# A nanobody against a bacterial antibiotic biosynthesis monooxygenase

The starting design was a nanobody (VHH) that sat against a strand and the neighbouring helical surface of a bacterial antibiotic biosynthesis monooxygenase. All structures here were modelled, so every binding effect is a prediction and not a measurement.

Target sequence: MYVVLAEFLVGAEHTVEFQARVVENAQKSKGHEPGCHQFDVAVAPGEPGRILLYELYDDRAAFDAHLKSPHFLAFDAVVKPWIVEKKVRTFQLVEPAGPQPET

Starting nanobody: QVQLVESGGGLVQAGGSLRLSCAASGFTFSIEEMAWYRQAPGKEREWVAAILTSNGITRYADSVKGRFTISRDNAKNTVYLQMNSLKPEDTAVYYCNVLAMTDPYTSKAYWGQGTQVTVSA

Structure prediction before any mutation:
């Protein structure tokens, strides 16, 4: 499975609204994207403007589909002016608990 | 170092048009998004328009919809703001904002110095 780790630094005046918007996007991603299995939103302790997203997809193509989704595009357009810094890294999930079939 | 060079500001009569440009240079990796903000005297800086470079999606503040158009020249890493049907209320310093990659994983926001737009009655 394909892991996306995204970290945002958000302008201080927008942190509450950013958190609300990104939680909505996370819920829609899990609800509307068959290839999205996990979408967690975390906030750094004492730093309300530093947000971590842990996202889990079937594969790279499922992540590409997420990036084209209406809910992502709406979210992205609203929040992008509020972002000071963004870091995105991708990983291949190493099973033991994944959906991999036993053979 | 990413540098932003804004141009196209000036004095114009109400109902006139201006085209702002913001050329981005000095980046090592791609630009993800370009945007325009404005700040009138005694007011907070407000968002005007944005364009996502990966898919070309544009967004506009309600106050400028139908009058302003954001566009990008991919070859020049330049964003434009075509401002039509200008009103005295559009008078402000206009700022370019760019989200540009600094390494394969990290993007940072950069701000221009601003260009003055003055719309006379």
């Amino acid at each position: 499975m394909y892991v996306v780790l995204a970290e945002f630094l958000v302008g201080a005046e927008h942190t509450v609204e950013f958190q609300a918007r990104v939680v909505e996007n996370a819920q829609k991603s899990k609800g509307h994207e068959p290839g999205c299995h996990q979408f967690d939103v975390a906030v750094a302790p004492g730093e309300p403007g530093r947000i971590l997203l842990y996202e889990l997809y079937d594969d790279r193509a499922a992540f590409d589909a997420h990036l084209k989704s209406p809910h992502f595009l709406a979210f992205d357009a609203v929040v992008k002016p509020w972002i000071v810094e963004k870091k995105v890294r991708t990983f291949q999930l190493v099973e033991p608990a994944g959906p991999q079939p036993e053979t | 170092q990413v540098q932003l060079v804004e141009s196209g500001g000036g004095l114009v009569q109400a109902g006139g048009s201006l085209r702002l440009s913001c050329a981005a240079s000095g980046f090592t990796f791609s630009i993800e998004e370009m945007a325009w903000y404005r700040q009138a005297p005694g007011k907070e800086r407000e968002w005007v328009a944005a364009i996502l470079t990966s898919n070309g999606i544009t967004r506009y503040a309600d106050s400028v919809k139908g009058r302003f158009t954001i566009s990008r020249d991919n070859a020049k890493n330049t964003v434009y703001l075509q401002m039509n049907s200008l009103k005295p209320e559009d008078t402000a310093v206009y700022y370019c904002n760019v989200l540009a990659m600094t390494d394969p994983y990290t993007s940072k926001a950069y701000w221009g110095q601003g260009t003055q737009v003055t719309v006379s009655a």

Numbering runs sequentially along each chain, without an antibody scheme. The binder's third hypervariable loop, CDR3, lay along the target strand, where its Tyr105, Ser107 and Ala109 formed backbone hydrogen bonds with target Val88, Lys86 and Val84, respectively. From CDR1, Glu32 and Glu33 made salt bridges to target Lys86 and Lys80. Binder Leu99 rested against target Lys80, and framework Tyr37 against target Pro81.

Each design was built on, and compared with, the best one so far, called the reference.

## 1. Ser30Gly

Binder Ser30, a CDR1 residue with no stable target contact, was replaced by glycine. The change was predicted to be beneficial, and this design became the reference. Gly30 made no stable contact either, so the contacts did not explain the gain.

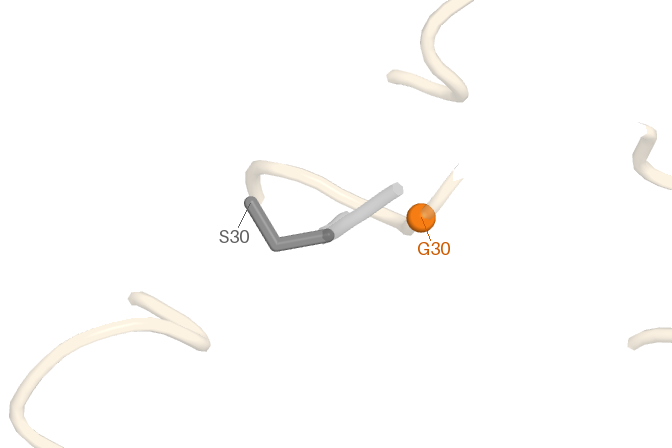
Ser30Gly, with the old side chain gray and the new one orange; target residues, blue in close-ups, are too distant to appear here. Throughout, dashed lines are the polar contacts of just the one model drawn; a bond that most other predictions lack is treated as absent in the text.

## 2. Arg59Glu

In CDR2, Arg59 touched target Leu73 and formed a salt bridge with Asp76, close to the like-charged Lys80. With glutamate in its place, computed binding went down. Only the Leu73 contact survived, and the charge reversal probably turned an attraction to Asp76 into a repulsion.

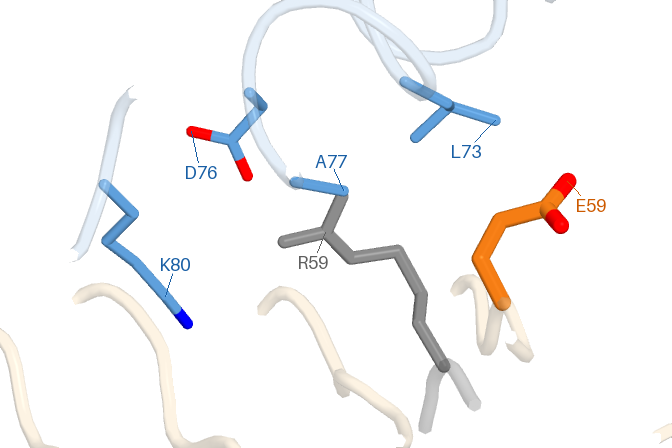
Arg59Glu with target Leu73, Asp76, Ala77 and Lys80.

## 3. Glu32Trp

Tryptophan replaced binder Glu32, the salt-bridge partner of target Lys86. The design was predicted to bind far worse. It could not be placed reliably on the target, so its contacts were unknown. A large, uncharged ring may have been a poor match for this polar site.

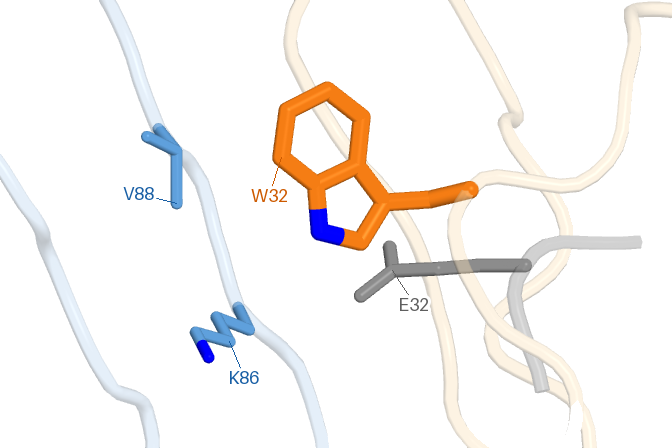
Glu32Trp beside target Lys86 and Val88.

## 4. Tyr105Asn

Binder Tyr105, which paired its backbone with target Val88 and leaned on Arg89, became asparagine. This replacement was expected to reduce affinity. No dependable binding arrangement emerged; perhaps the short amide offered too little surface to steady the loop.

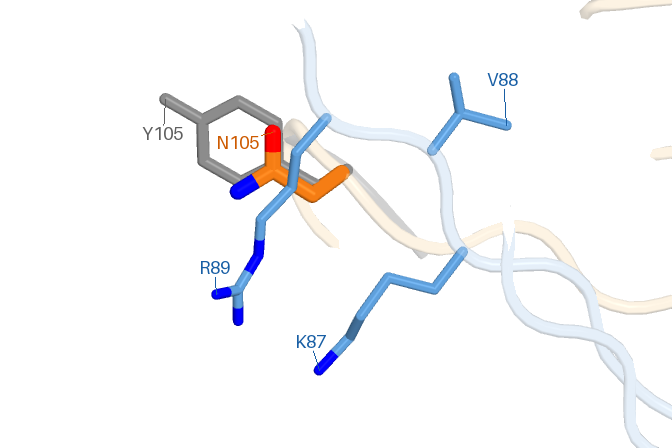
Tyr105Asn near target Lys87, Val88 and Arg89.

## 5. Tyr105Trp

The same tyrosine, lying against target Val88 and Arg89, was next exchanged for tryptophan. The result was inferior by the score, and its placement was uncertain. Aromatic character alone was apparently not enough, suggesting that ring size or shape mattered.

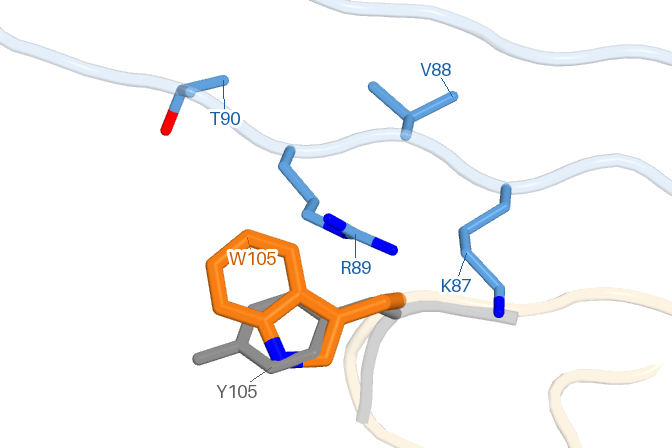
Tyr105Trp with target Lys87, Val88, Arg89 and Thr90.

## 6. Lys108Pro

Proline took the place of binder Lys108, which had rested on target Glu85. Computed binding went down sharply, and the modelling settled on no clear complex. Proline lacks an amide hydrogen and restricts the backbone, so it probably distorted the segment between two residues bonded to the target strand.

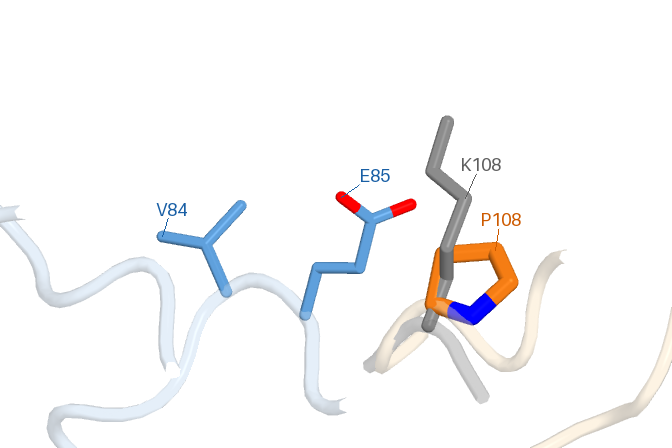
Lys108Pro laid onto the earlier design's pose, with target Val84 and Glu85.

## 7. Arg59Trp and Ser107Lys

Binder Arg59, near target Leu73, Asp76 and Lys80, became tryptophan, while Ser107, backbone-bonded to target Lys86, became lysine. The pair was predicted to be strongly deleterious. No reliable pose was found. Losing the Asp76 salt bridge or placing a positive charge beside Lys86 could each have contributed.

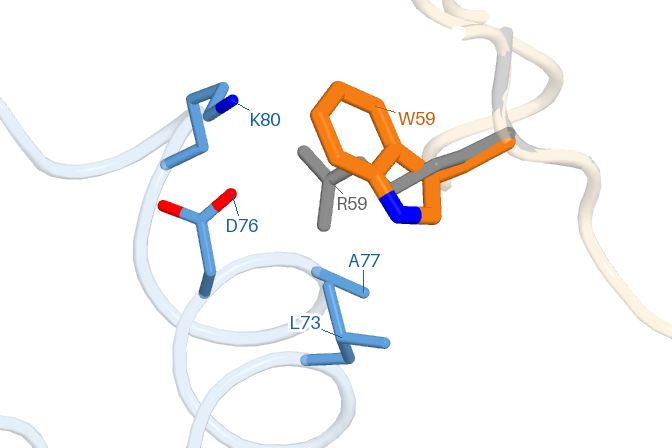
Arg59Trp laid onto the earlier design's pose, with target Leu73, Asp76, Ala77 and Lys80.

## 8. Lys108Arg

Binder Lys108, in contact with target Glu85, was changed to arginine. This design was predicted to bind better and became the reference, carrying Gly30 with it. Arg108 kept the contact and added a salt bridge to Glu85, plausibly because its longer, forked side chain reached the carboxylate more easily.

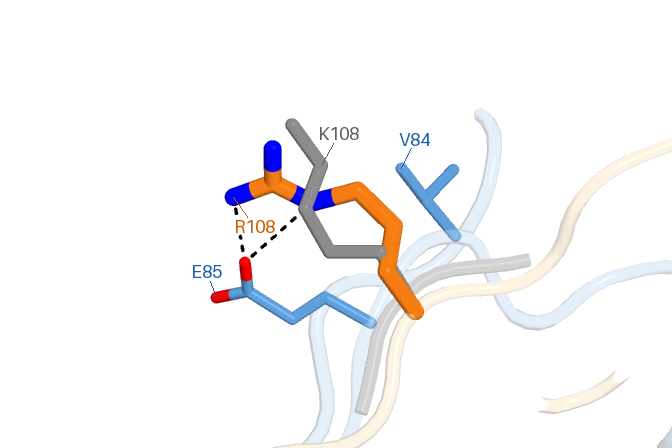
Lys108Arg next to target Val84 and Glu85.

## 9. Arg59Trp, Tyr105Glu and Thr106Arg

These replacements altered binder Arg59, now touching only target Leu73; Tyr105, against target Val88 and Arg89; and Thr106, against target Glu85 and Lys87. Together they were expected to reduce affinity greatly.

Trp59 met target Leu73 and Asp76 and hydrogen-bonded to the Leu73 backbone, while Glu105 retained the tyrosine's contacts. Arg106 bridged to target Glu85 but approached the positive Lys87. Binder Tyr37 and Asn97 also gained hydrogen bonds. Charge repulsion or loss of the ring may have outweighed these additions, but no single cause was isolated.

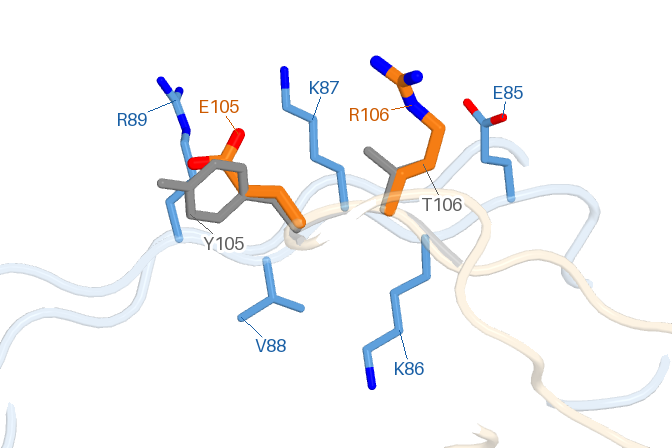
Tyr105Glu and Thr106Arg along target Glu85 through Arg89.

## 10. Glu33Lys, Tyr105Asp and Ser107Gln

Before these replacements, binder Glu33 formed a salt bridge with target Lys80 near Asp76, and binder Tyr105 and Ser107 paired with target Val88 and Lys86. The new design was far inferior by the score. Its position on the target was unresolved. A lysine facing Lys80 was a plausible liability, though either CDR3 change could also have hurt.

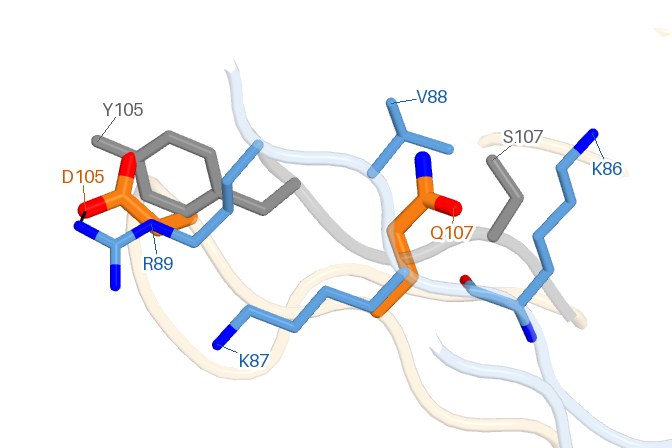
Tyr105Asp and Ser107Gln with target Lys86 through Arg89.

## 11. Tyr105Phe and Ser107Thr

Binder Tyr105, against target Val88 and Arg89, lost its hydroxyl, and Ser107, paired with target Lys86, gained a methyl group. Computed binding went up, and both replacements entered the reference.

Both positions kept their contacts. Elsewhere, binder Glu32 lost its salt bridge to target Lys86, and binder Glu33 and Trp47 stopped packing against target Lys80 and Ala77, respectively. The contacts thus did not explain the gain, though threonine's preference for extended backbones may have helped.

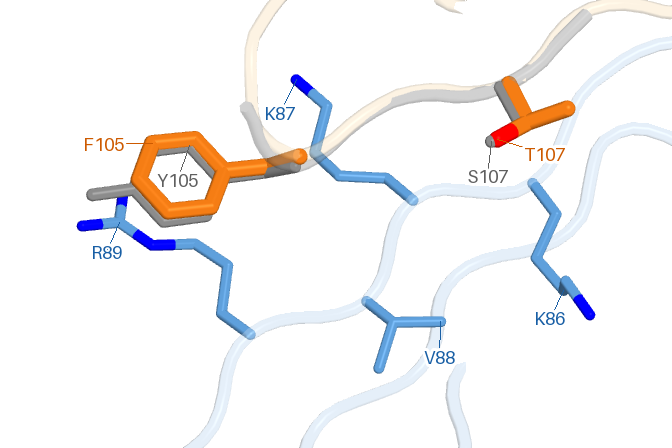
Tyr105Phe and Ser107Thr with target Lys86 through Arg89.

## 12. Thr107Ser

Binder Thr107, backbone-bonded to target Lys86, was returned to serine while Phe105 stayed. The reversion was predicted to be strongly deleterious. Yet the backbone bond persisted, and binder Glu32 regained its bridge to Lys86. Threonine evidently mattered in this setting, perhaps by shaping the loop.

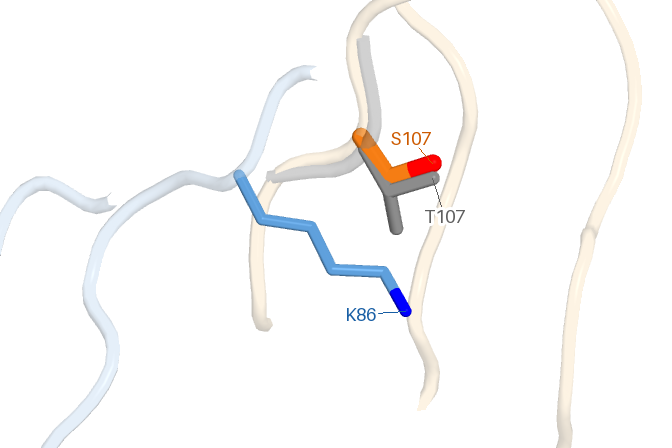
Thr107Ser opposite target Lys86.

## 13. Glu33Asp and Ala109Arg

Binder Glu33, salt-bridged to target Lys80, was shortened to aspartate, and Ala109, backbone-paired with target Val84, became arginine. The design was predicted to bind far worse.

The nanobody shifted. Arg109 kept the backbone pairing, lay against target Pro81 and Val84, and hydrogen-bonded to the backbones of Lys80 and Ile83. Asp33 touched Lys80 without a salt bridge, as did binder Leu52, while binder Glu32 bridged to both Lys80 and Lys86. Binder Tyr37 and Trp111 lost their packing against Pro81. These exchanges alone did not account for so large a drop.

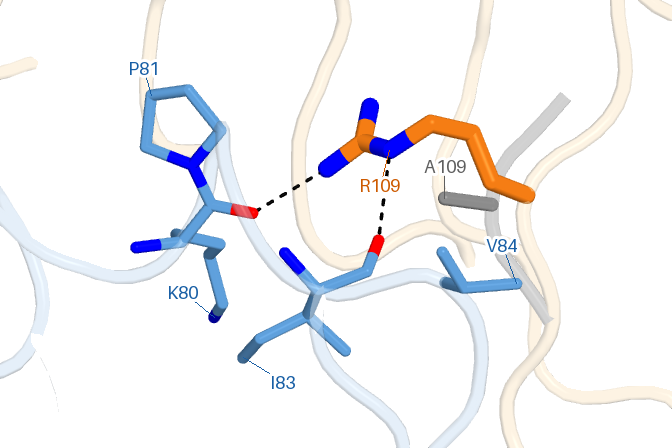
Ala109Arg among target Lys80, Pro81, Ile83 and Val84.

## 14. Phe105Tyr and Thr107Tyr

Tyrosines replaced binder Phe105, which met target Val88 and Arg89, and Thr107, which paired with target Lys86. Computed binding went down steeply. The old contacts nevertheless held, Tyr107 added packing against Lys86, and binder Thr106 touched target Lys87. The contacts offered no explanation, although removing threonine had also been costly in design 12.

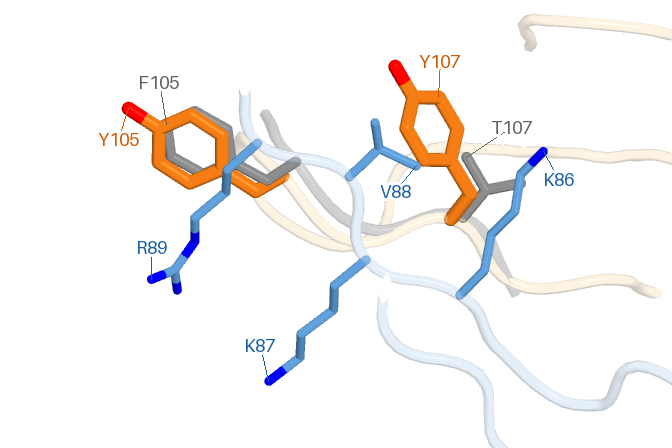
Phe105Tyr and Thr107Tyr beside target Lys86 through Arg89.

## 15. Arg108Gln and Ala109Val

Binder Arg108, salt-bridged to target Glu85, became glutamine, and Ala109, bonded to target Val84, became valine. A large reduction in affinity was expected. The nanobody adopted a different pose, with Gln108 against target Lys87 and Val109 backbone-paired with Lys86. The loop had apparently slipped along the strand, perhaps through loss of the charged anchor, the added bulk, or both.

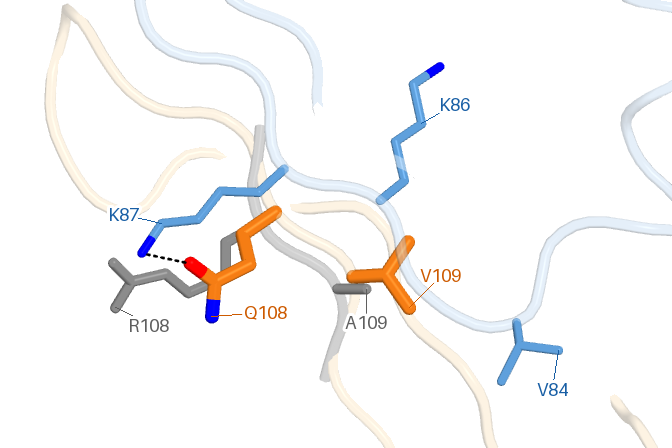
Arg108Gln and Ala109Val with target Val84, Lys86 and Lys87, the old binder laid onto the new pose.

## 16. Glu33Asp, Thr107Ser and Ala109Arg

This design combined the replacements of designs 12 and 13, at binder positions that had contacted target Lys80, Lys86 and Val84, respectively. It was superior by the score and became the reference.

The pose shifted, and Asp33 and Arg109 made the same contacts as in design 13. Ser107 kept its backbone bond, while binder Glu32 lay against target Lys80 and bridged to both Lys80 and Lys86. Binder Tyr37 and Trp111 again lost their packing against Pro81, and Thr106 left target Glu85.

Only serine at 107 distinguished this design from design 13. The smaller residue may have let the loop settle into the shifted pose, whereas threonine suited the earlier one. Changes predicted to be very harmful apart were favourable together.

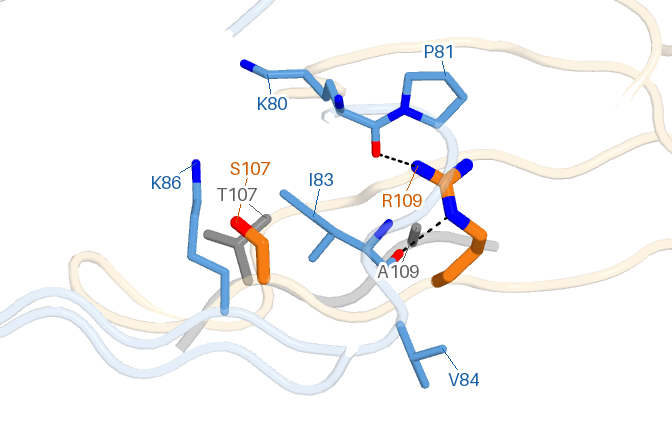
Ala109Arg and Thr107Ser with target Lys80, Pro81, Ile83, Val84 and Lys86.

## 17. Ser107Trp

Binder Ser107, whose backbone paired with target Lys86, was replaced by tryptophan. The design was predicted to bind worse and was not kept. Trp107 preserved the bond and covered target Lys86 and Val88, but binder Arg59 lost contact with target Val78. The bulky ring may have nudged the nanobody away from the helical surface.

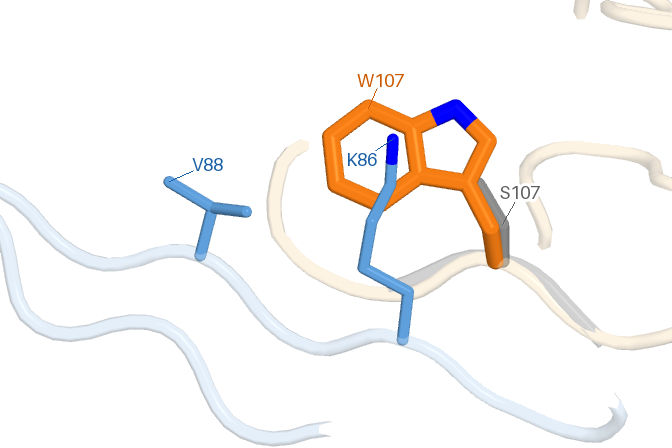
Ser107Trp against target Lys86 and Val88.

## The overall best design

Design 16 was the best, and was predicted to bind far better than the start. It carried Ser30Gly, Glu33Asp, Tyr105Phe, Lys108Arg and Ala109Arg, and its interface was modelled with confidence.

Final nanobody: QVQLVESGGGLVQAGGSLRLSCAASGFTFGIEDMAWYRQAPGKEREWVAAILTSNGITRYADSVKGRFTISRDNAKNTVYLQMNSLKPEDTAVYYCNVLAMTDPFTSRRYWGQGTQVTVSA

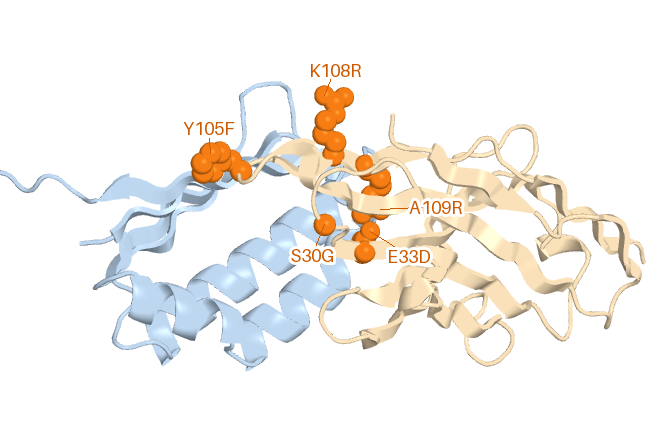
The whole final complex, with the target pale blue, the binder pale orange and side chains that differ from the start as orange spheres.

## What this target wants from a binder

The predictions favoured a CDR3 whose backbone at positions 105, 107 and 109 paired with target Val88, Lys86 and Val84. They preferred a single aromatic ring at 105, arginine at 108 beside target Glu85, and a small residue at 107: threonine in the earlier pose, serine in the shifted one. Arginine at 109 reached the backbone of target Lys80 and Ile83, but was favoured only in the design with both Asp33 and Ser107.

Around that strand, the favoured design presented acidic residues at 32 and 33 to target Lys80, with Glu32 also reaching Lys86. Binder Tyr37, Trp47 and Ala50 surrounded target Pro81, Leu99 met target Lys80 and Ile83, and Leu52 and Arg59 covered the target's Ala77 region.

The predictions disfavoured proline at 108, tryptophan at 32, 105 or 107, asparagine at 105, glutamate at 59, and changes that slid the strand pairing out of register. Extra contacts alone did not reliably improve computed binding; what appeared to count was whether the side chains suited the same pose.